The target is a DUF3775 domain-containing protein from Sphingomonadales.

Target sequence: MDRRSILASLLAFDRPLPELNDALDGLEWSDEPVETLRRTHIAAVVRRFAAATLTAGEVEAWASLVESREDLGFEPRHEEAIADALFDLGNPDLQGALHEIVDDLLEALEG

Starting nanobody, numbered sequentially along the chain: DVQLVESGGGLVNPGGSLRLSCAASGRTDEIRATGWFRQAPGKEREFVVAITRGGGINDAVSLEGRFTISRDNAKNTVYLQINSLRPEDTAVYYCASGTTFRFSRVGEEGVYDYWGQGTLVTVSS

A model of the two together, with the target as the first chain:
Amino acid sequence: MDRRSILASLLAFDRPLPELNDALDGLEWSDEPVETLRRTHIAAVVRRFAAATLTAGEVEAWASLVESREDLGFEPRHEEAIADALFDLGNPDLQGALHEIVDDLLEALEG
Amino acid sequence: DVQLVESGGGLVNPGGSLRLSCAASGRTDEIRATGWFRQAPGKEREFVVAITRGGGINDAVSLEGRFTISRDNAKNTVYLQINSLRPEDTAVYYCASGTTFRFSRVGEEGVYDYWGQGTLVTVSS
């Protein structure tokens, strides 16, 4: 898979994290933003957590992985909302509280 | 604009309890989080606990659960219940409100847009 396809799959979180990590490990380093992380990508992950189809640990690992990428751009004019949401989701100290803030997160991302 | 007024401070014996109030007025529909901070004499102001609009609670681990936050939406008031009071809890207690959602960062003063004037709690030694 090429870089754009791997990053699109990462943002959609449509494959298990081990498969995404393996694909990403095969890429040369780049800081050129070739895909854009959008509020809808994060909101979808939050909704899957709320529906119990993702665990808090999977959400944390996904958020940390996405945040680590230098070849992703952020949706224009929503950079702060996206950065704040990734920081919350990727914080291991807050995994136990994640179910308490689902509505707050979705309001901040979609409002 | 949001205005915050703390009340309920006073002199209390060690082991006692106290409930502080933070009454909000103005554009309270914009509040995303309300937090309590305290400043002991000669020390920097420190985070105590915060509650989000959705009811998420983030508290300072070092306070051992003696501080409980709650909210009465009908009165636009947030409460801080302080139990098992100790002399080191002597401080001015401030409430603060923020208009953006930043759950992991509610312990940082910079995320709060509005501050009350504070209410003094004195625990006798």
């Amino acid at each position: 898979m090429d870089r754009r396809s791997i990053l699109a799959s990462l943002l959609a979180f449509d494959r298990p994290l081990p498969e995404l990590n393996d694909a990403l490990d095969g890429l040369e380093w780049s800081d050129e933003p070739v895909e854009t992380l959008r509020r809808t990508h994060i909101a979808a992950v939050v909704r899957r957590f709320a529906a119990a189809t993702l665990t808090a640990g999977e959400v944390e690992a996904w958020a940390s992985l996405v945040e680590s990428r230098e070849d992703l751009g952020f949706e224009p004019r929503h950079e702060e909302a996206i950065a704040d949401a990734l920081f919350d989701l990727g914080n291991p100290d807050l995994q136990g509280a994640l179910h308490e803030i689902v509505d707050d997160l979705l309001e901040a991302l979609e409002g | 604009d949001v205005q915050l007024v703390e009340s309920g401070g006073g002199l209390v014996n060690p082991g006692g309890s106290l409930r502080l109030s933070c009454a909000a007025s103005g554009r309270t529909d914009e509040i995303r989080a309300t937090g309590w901070f305290r400043q002991a004499p000669g020390k920097e102001r420190e985070f105590v606990v915060a509650i989000t609009r959705g009811g998420g609670i983030n508290d300072a681990v070092s306070l051992e659960g003696r501080f409980t936050i709650s909210r009465d939406n009908a009165k636009n008031t947030v409460y801080l219940q302080i139990n098992s009071l100790r002399p080191e809890d002597t401080a001015v207690y401030y409430c603060a409100s923020g208009t953006t959602f930043r759950f992991s960062r509610v312990g940082e003063e910079g995320v709060y847009d509005y501050w009350g004037q504070g209410t003094l709690v004195t625990v006798s030694s």

Every structure and every effect on binding described here is predicted by computation, not measured.

## Mutant 1: S104->P

S104->P, in the binder's CDR3, is strongly disfavored by the calculation, and no reliable complex emerges. The serine lies against target F87 and D88, hydrogen bonds to D88 and N91, and also engages D88 through its backbone. Proline has neither a hydroxyl nor a backbone NH, so it probably cannot keep these bonds. The starting design remains the current lead.

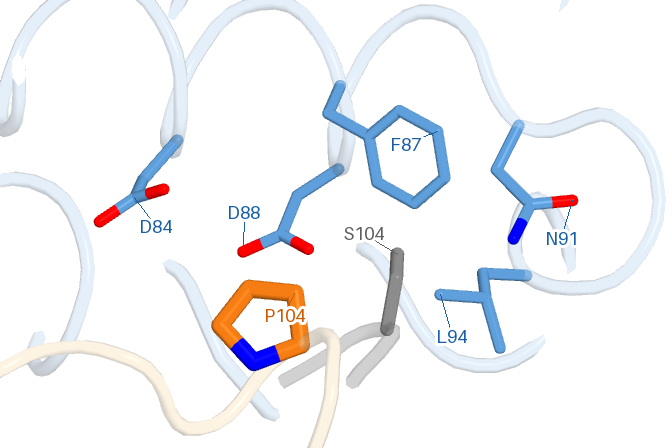
S104->P overlaid on the earlier pose near target F87, D88 and N91, with the old side chain in gray, the new one in orange and target residues in blue. Each close-up shows one of several predicted models, with close polar atoms joined by dashes; the text counts only contacts that most of the models share.

## Mutant 2: G54->N

G54->N, in CDR2, is expected to enhance affinity. Glycine offers only a backbone hydrogen bond to target D104. Asparagine keeps it, rests against D103 and D104, and adds hydrogen bonds to D104 and E107, as suits an amide facing carboxylates. Binder T52 also settles against D104. These gains apparently outweigh the loss of the salt bridge between binder R32 and target E107, and this mutant becomes the current lead.

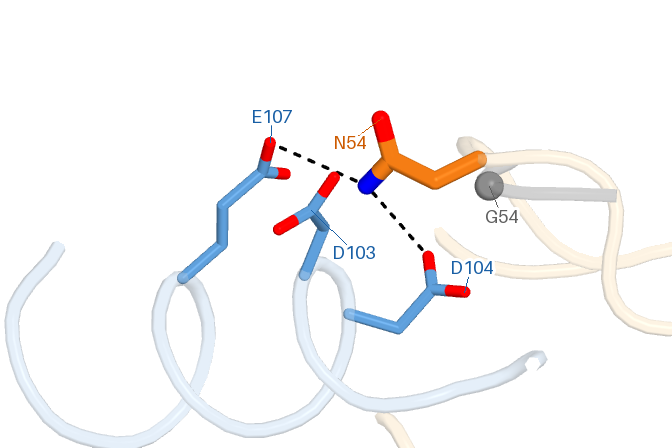
G54->N beside target D103, D104 and E107.

## Mutant 3: V106->L

Predicted affinity is higher with V106->L. Neither valine nor leucine at this CDR3 position touches the target consistently, so the contacts do not explain the gain. An effect on the loop's shape is possible, but that is a guess. L106 joins N54 in the current lead.

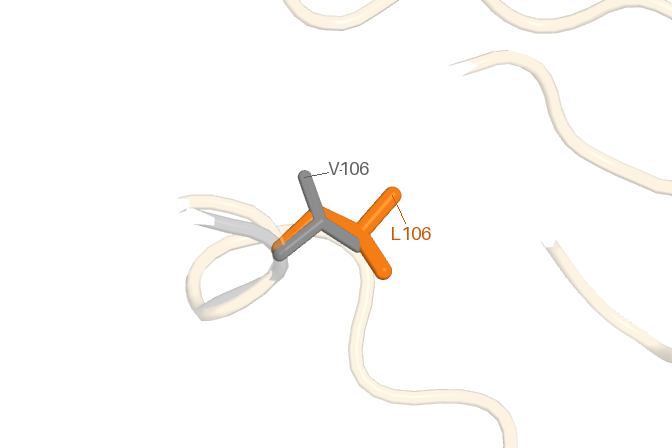
V106->L, with no target residue near enough to show.

## Mutant 4: F103->P

With F103->P, predicted affinity is far lower, and the binder cannot be placed with confidence. This CDR3 phenylalanine covers a hydrophobic patch formed by target L94, A97 and I101, while its backbone hydrogen bonds to D88. Proline removes the aromatic ring and constrains the backbone, which likely disrupts both interactions. F103 stays.

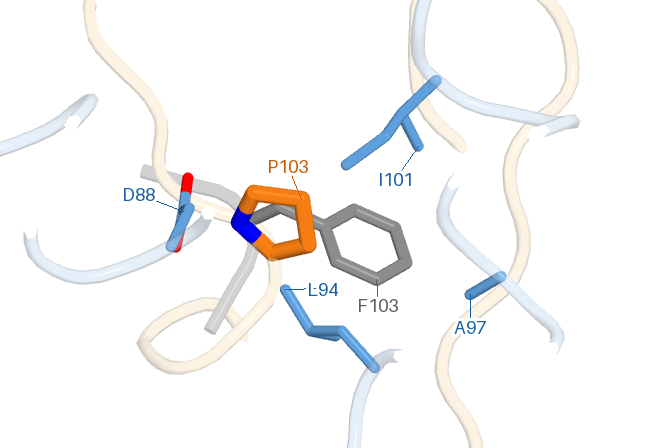
F103->P superimposed on the earlier pose, with target D88, L94, A97 and I101.

## Mutant 5: R105->Y

The calculation weighs heavily against R105->Y and finds no dependable binding arrangement. In the current lead, this CDR3 arginine lies against target F87. Tyrosine might seem a reasonable partner for that ring, but it is less flexible and gives up a positive charge beside an acidic surface. Either difference could matter, and the arginine is kept.

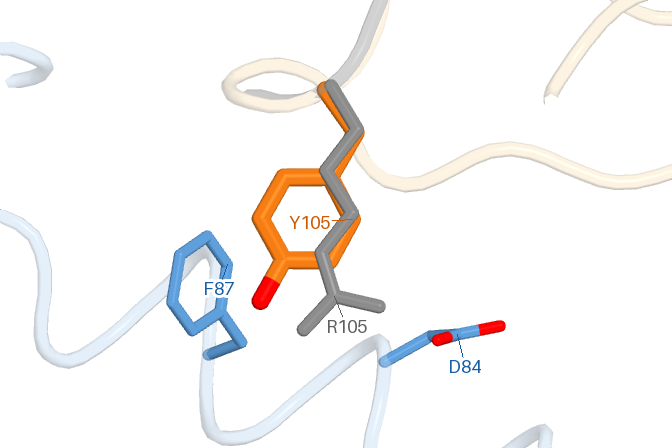
R105->Y laid over the earlier pose near target D84 and F87.

## Mutant 6: N54->Y

N54->Y is expected to reduce affinity sharply, leaving the complex poorly defined. It removes the amide that sits among target D103, D104 and E107 and hydrogen bonds to the latter two. Without a trustworthy structure, it is unclear whether the trouble is that loss or some feature of tyrosine itself. The current lead retains N54.

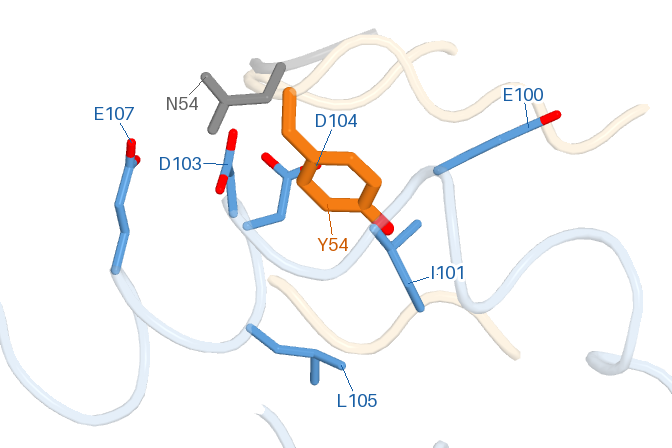
N54->Y placed on the earlier pose, with target D103, D104 and E107 among its neighbors.

## Mutant 7: R53->L

R53->L, in CDR2, is disfavored by the calculation. Arginine forms a salt bridge with target E107, whereas leucine only grazes D104 and E107. Binder F103 also loses touch with target A97. A hydrocarbon side chain has little to offer these carboxylates, so the missing charge pair is the likeliest cause. The mutation is dropped.

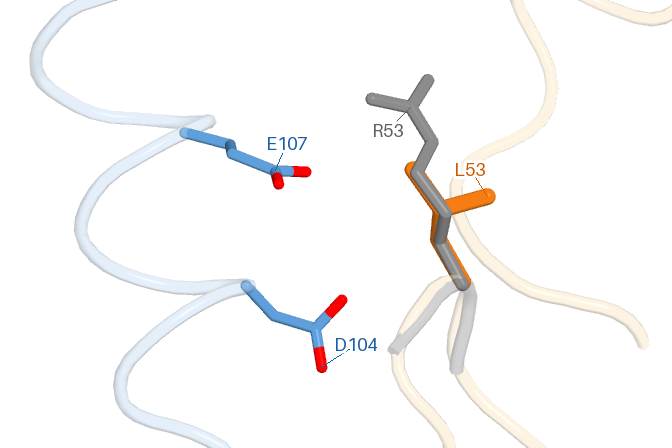
R53->L next to target D104 and E107.

## Mutant 8: F103->Q

Predicted affinity falls steeply with F103->Q, and no convincing complex forms. Unlike proline, glutamine could in principle preserve the backbone bond to target D88, but it presents a polar amide to L94, A97 and I101. This suggests that the nonpolar ring matters in its own right. The current lead keeps its phenylalanine.

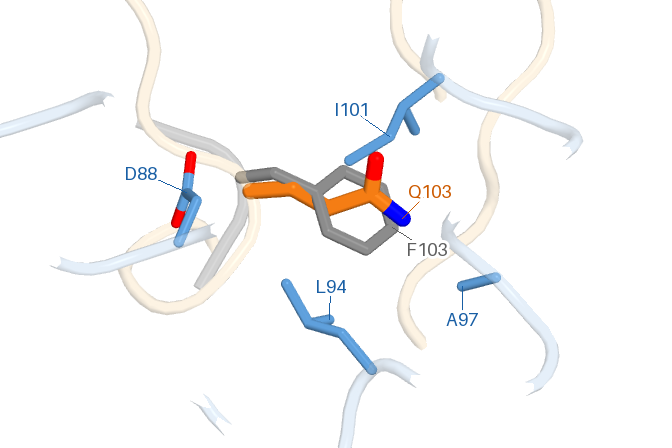
F103->Q overlaid on the earlier pose, facing target L94, A97 and I101, with D88 nearby.

## Mutant 9: G56->Y

G56->Y, in CDR2, is expected to reduce affinity by a wide margin. Glycine just brushes target E100, I101 and D104, while tyrosine makes fuller contact with A97, E100 and I101. The effects extend to CDR3: binder F103 gains contact with target D88, but S104 loses its hydrogen bond to N91 and R105 leaves F87. Making room for the ring may shift the binder at a cost greater than the added contact repays. G56 is retained.

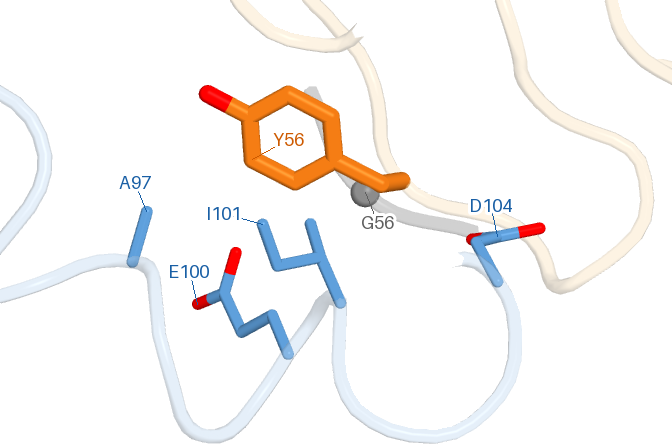
G56->Y among target A97, E100, I101 and D104.

## Mutant 10: R53->K and R102->Y

Together, R53->K and R102->Y give lower predicted affinity. Lysine preserves the salt bridge to target E107. In CDR3, tyrosine still rests against target D84 but cannot replace the salt bridges that R102 makes with E80 and D84. Binder T52 also loses its close fit against target D104, and R105 its contact with F87.

The lost salt bridges make R102->Y the natural suspect, though neither mutation is tested alone. Neither is carried forward.

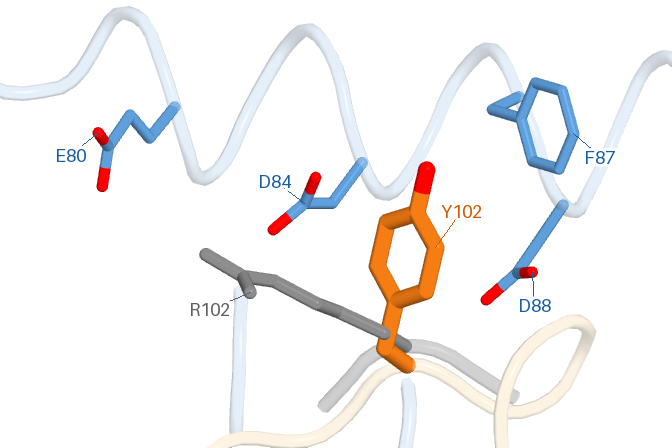
R102->Y near target E80, D84, F87 and D88.

## Mutant 11: S104->D

S104->D scores as strongly disfavored in the calculation, which yields no credible placement of the binder. The serine hydrogen bonds to target D88 and N91. Aspartate would put a negative charge right beside D88 and remove a hydrogen bond donor, so repulsion is a plausible explanation. The current lead is unchanged.

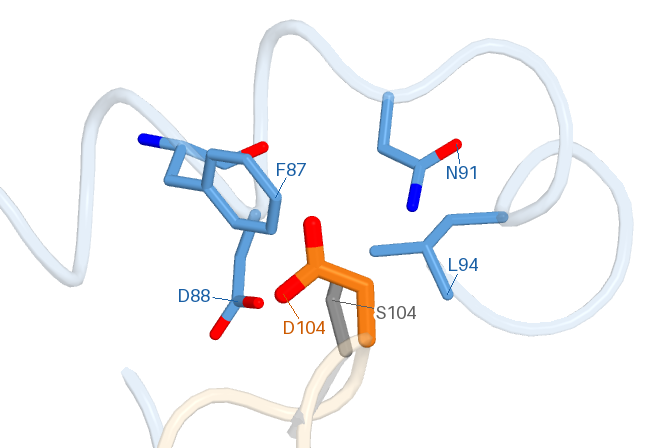
S104->D superimposed on the earlier pose, with target F87, D88, N91 and L94.

## Mutant 12: G55->P

For G55->P, predicted affinity is much lower and the binding geometry is unresolved. This CDR2 glycine only skims target D104, so there is little direct contact to lose. Glycine can adopt backbone angles that proline cannot, and the mutation may distort the turn that presents binder R53 and N54 to the target. The glycine stays.

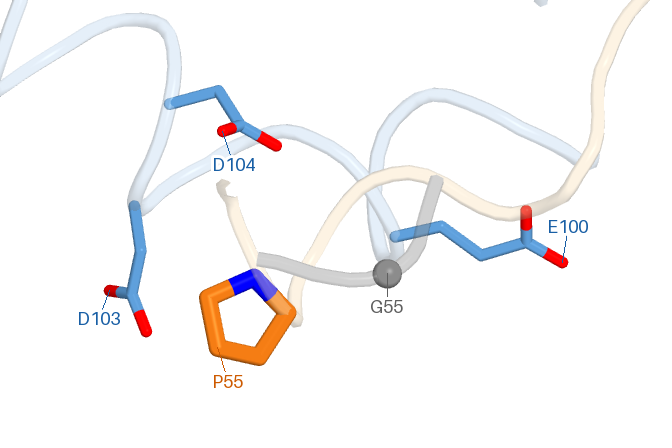
G55->P laid over the earlier pose near target E100, D103 and D104.

## Mutant 13: G56->Q

The calculation strongly disfavors G56->Q. Where glycine hardly reaches the target, glutamine lies against E100 and I101 and hydrogen bonds to the E100 backbone. Meanwhile, binder N54 loses contact with target D103, and F103 with A97. As with tyrosine, local gains come with losses elsewhere, suggesting that this position needs glycine's small size or backbone freedom. The mutation is discarded.

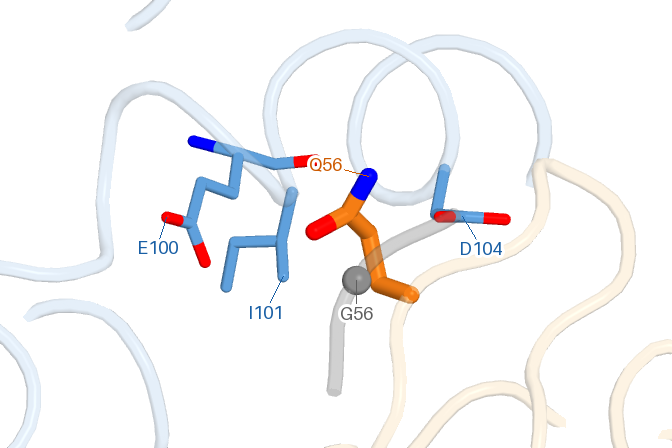
G56->Q beside target E100, I101 and D104.

## Mutant 14: N54->F

N54->F leaves predicted affinity essentially unchanged. The ring lies across target D103, D104 and E107, keeping the backbone bond to D104 but giving up the amide's hydrogen bonds. In apparent compensation, binder R32 regains its salt bridge with E107, and the R53 backbone bonds to D104.

Position 54 can therefore hold an aromatic ring, and neither bulk nor loss of the amide alone explains the tyrosine result. Tyrosine's extra hydroxyl may be responsible, but the contacts do not show how. The current lead stays with N54.

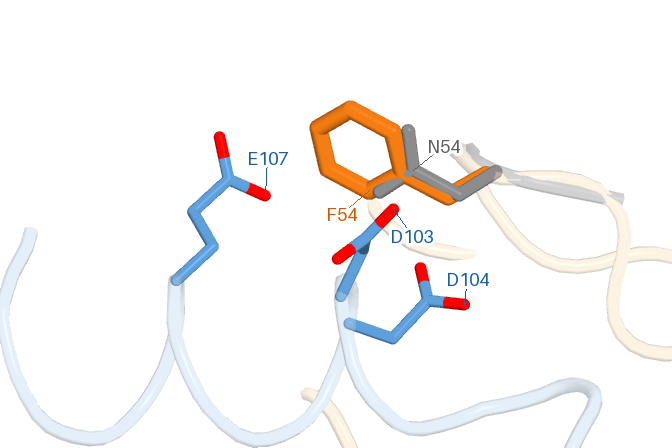
N54->F alongside target D103, D104 and E107.

## Mutant 15: S104->N

A large drop in predicted affinity follows S104->N. Asparagine touches target F87, D88 and N91, keeps the backbone bond to D88, and hydrogen bonds to both the side chain and backbone of that residue. Serine's hydrogen bond to N91 disappears, and binder F101 loses contact with target A108. These modest changes do not readily account for so large a penalty. S104 remains in the current lead.

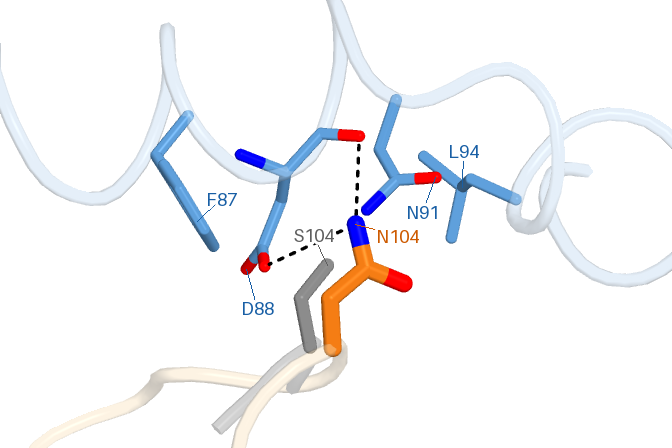
S104->N with target F87, D88, N91 and L94.

## Mutant 16: N54->H and S104->M

The combination of N54->H and S104->M is expected to enhance affinity. Histidine keeps the contact with target D103 and D104, the backbone bond to D104 and the hydrogen bond to E107, losing the side-chain bond to D104. Nearby, binder R32 recovers its salt bridge with E107, while R53 fits against E107 and bonds to D104 through its backbone.

Methionine gives up serine's side-chain hydrogen bonds but keeps the backbone bond to target D88, and it stretches across F87, D88, N91, D93 and L94. A flexible, nonpolar chain plausibly suits the surface around F87 and L94. Neither mutation is tested separately, so the gain belongs to the pair. Both enter the current lead, alongside L106.

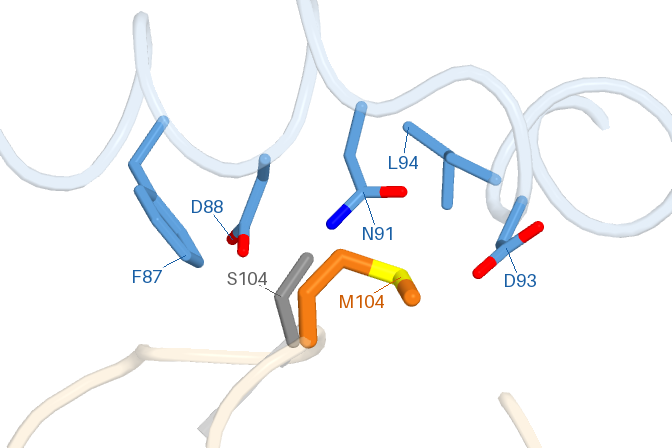
S104->M among target F87, D88, N91, D93 and L94.

## Mutant 17: F101->V

F101->V is expected to reduce affinity greatly, and the model no longer settles on a reliable complex. This CDR3 ring spans target I101, D104, L105 and A108 along a helix face. Valine is also hydrophobic, but it is short and branches close to the backbone, so it probably cannot cover that surface. F101 is kept.

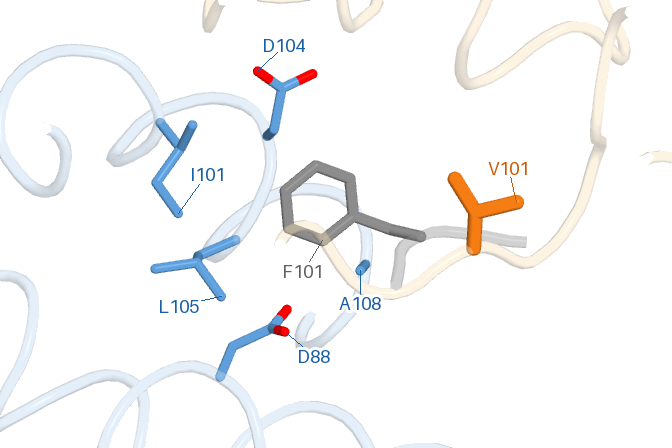
F101->V overlaid on the earlier pose near target I101, D104, L105 and A108.

## Mutant 18: F103->L

Predicted affinity is substantially lower with F103->L. Leucine retains the backbone bond to target D88 and the contact with I101, but no longer reaches L94 or A97. Binder R105 gains a salt bridge with target D84, while I57 loses its backbone bond to E100 and M104 leaves D93. Taken with proline and glutamine, this suggests that the site needs the breadth of the ring as well as hydrophobicity. The current lead is unchanged.

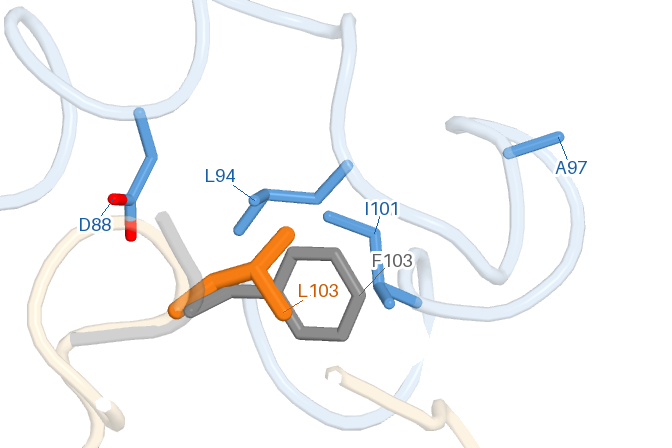
F103->L with target D88, L94, A97 and I101.

## The final design and what the target wants

The best design overall is mutant 16, which differs from the start by G54->H, S104->M and V106->L. Its interface is modelled with confidence, and its predicted affinity is far higher than that of the starting nanobody.

Final sequence: DVQLVESGGGLVNPGGSLRLSCAASGRTDEIRATGWFRQAPGKEREFVVAITRHGGINDAVSLEGRFTISRDNAKNTVYLQINSLRPEDTAVYYCASGTTFRFMRLGEEGVYDYWGQGTLVTVSS

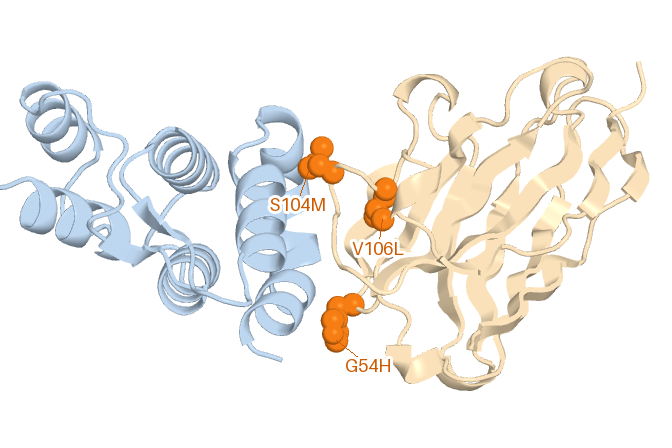
The final complex, with the target in pale blue, the binder in pale orange and side chains that differ from the start as orange spheres.

The predictions favor a binder that covers the nonpolar surface of the target's helices with large side chains and meets the surrounding acids with positive charges and hydrogen bonds. In CDR3, phenylalanine is preferred both at 101, over target I101, L105 and A108, and at 103, over L94, A97 and I101. The backbone at binder positions 103 and 104 should stay able to bond to target D88. Methionine at 104, reaching F87 and L94, is favored in combination with histidine at 54. Leucine is preferred to valine at 106, for reasons the contacts do not reveal.

Around this center, the favored design pairs binder R102 with target E80 and D84, sets R105 against F87, and directs R32 and R53 toward E107. Position 54 does well with asparagine or, in the double mutant, histidine, each able to hydrogen bond to E107, and it tolerates phenylalanine. The CDR2 backbone also bonds to target D104 and E100, and glycine is the best option tried at binder positions 55 and 56.

The calculations argue against shrinking either CDR3 phenylalanine, removing the charge at 53, or placing proline at 55, 103 or 104. They also disfavor aspartate or asparagine at 104, tyrosine at 54 or 105, and large side chains at 56, even when those add contacts of their own.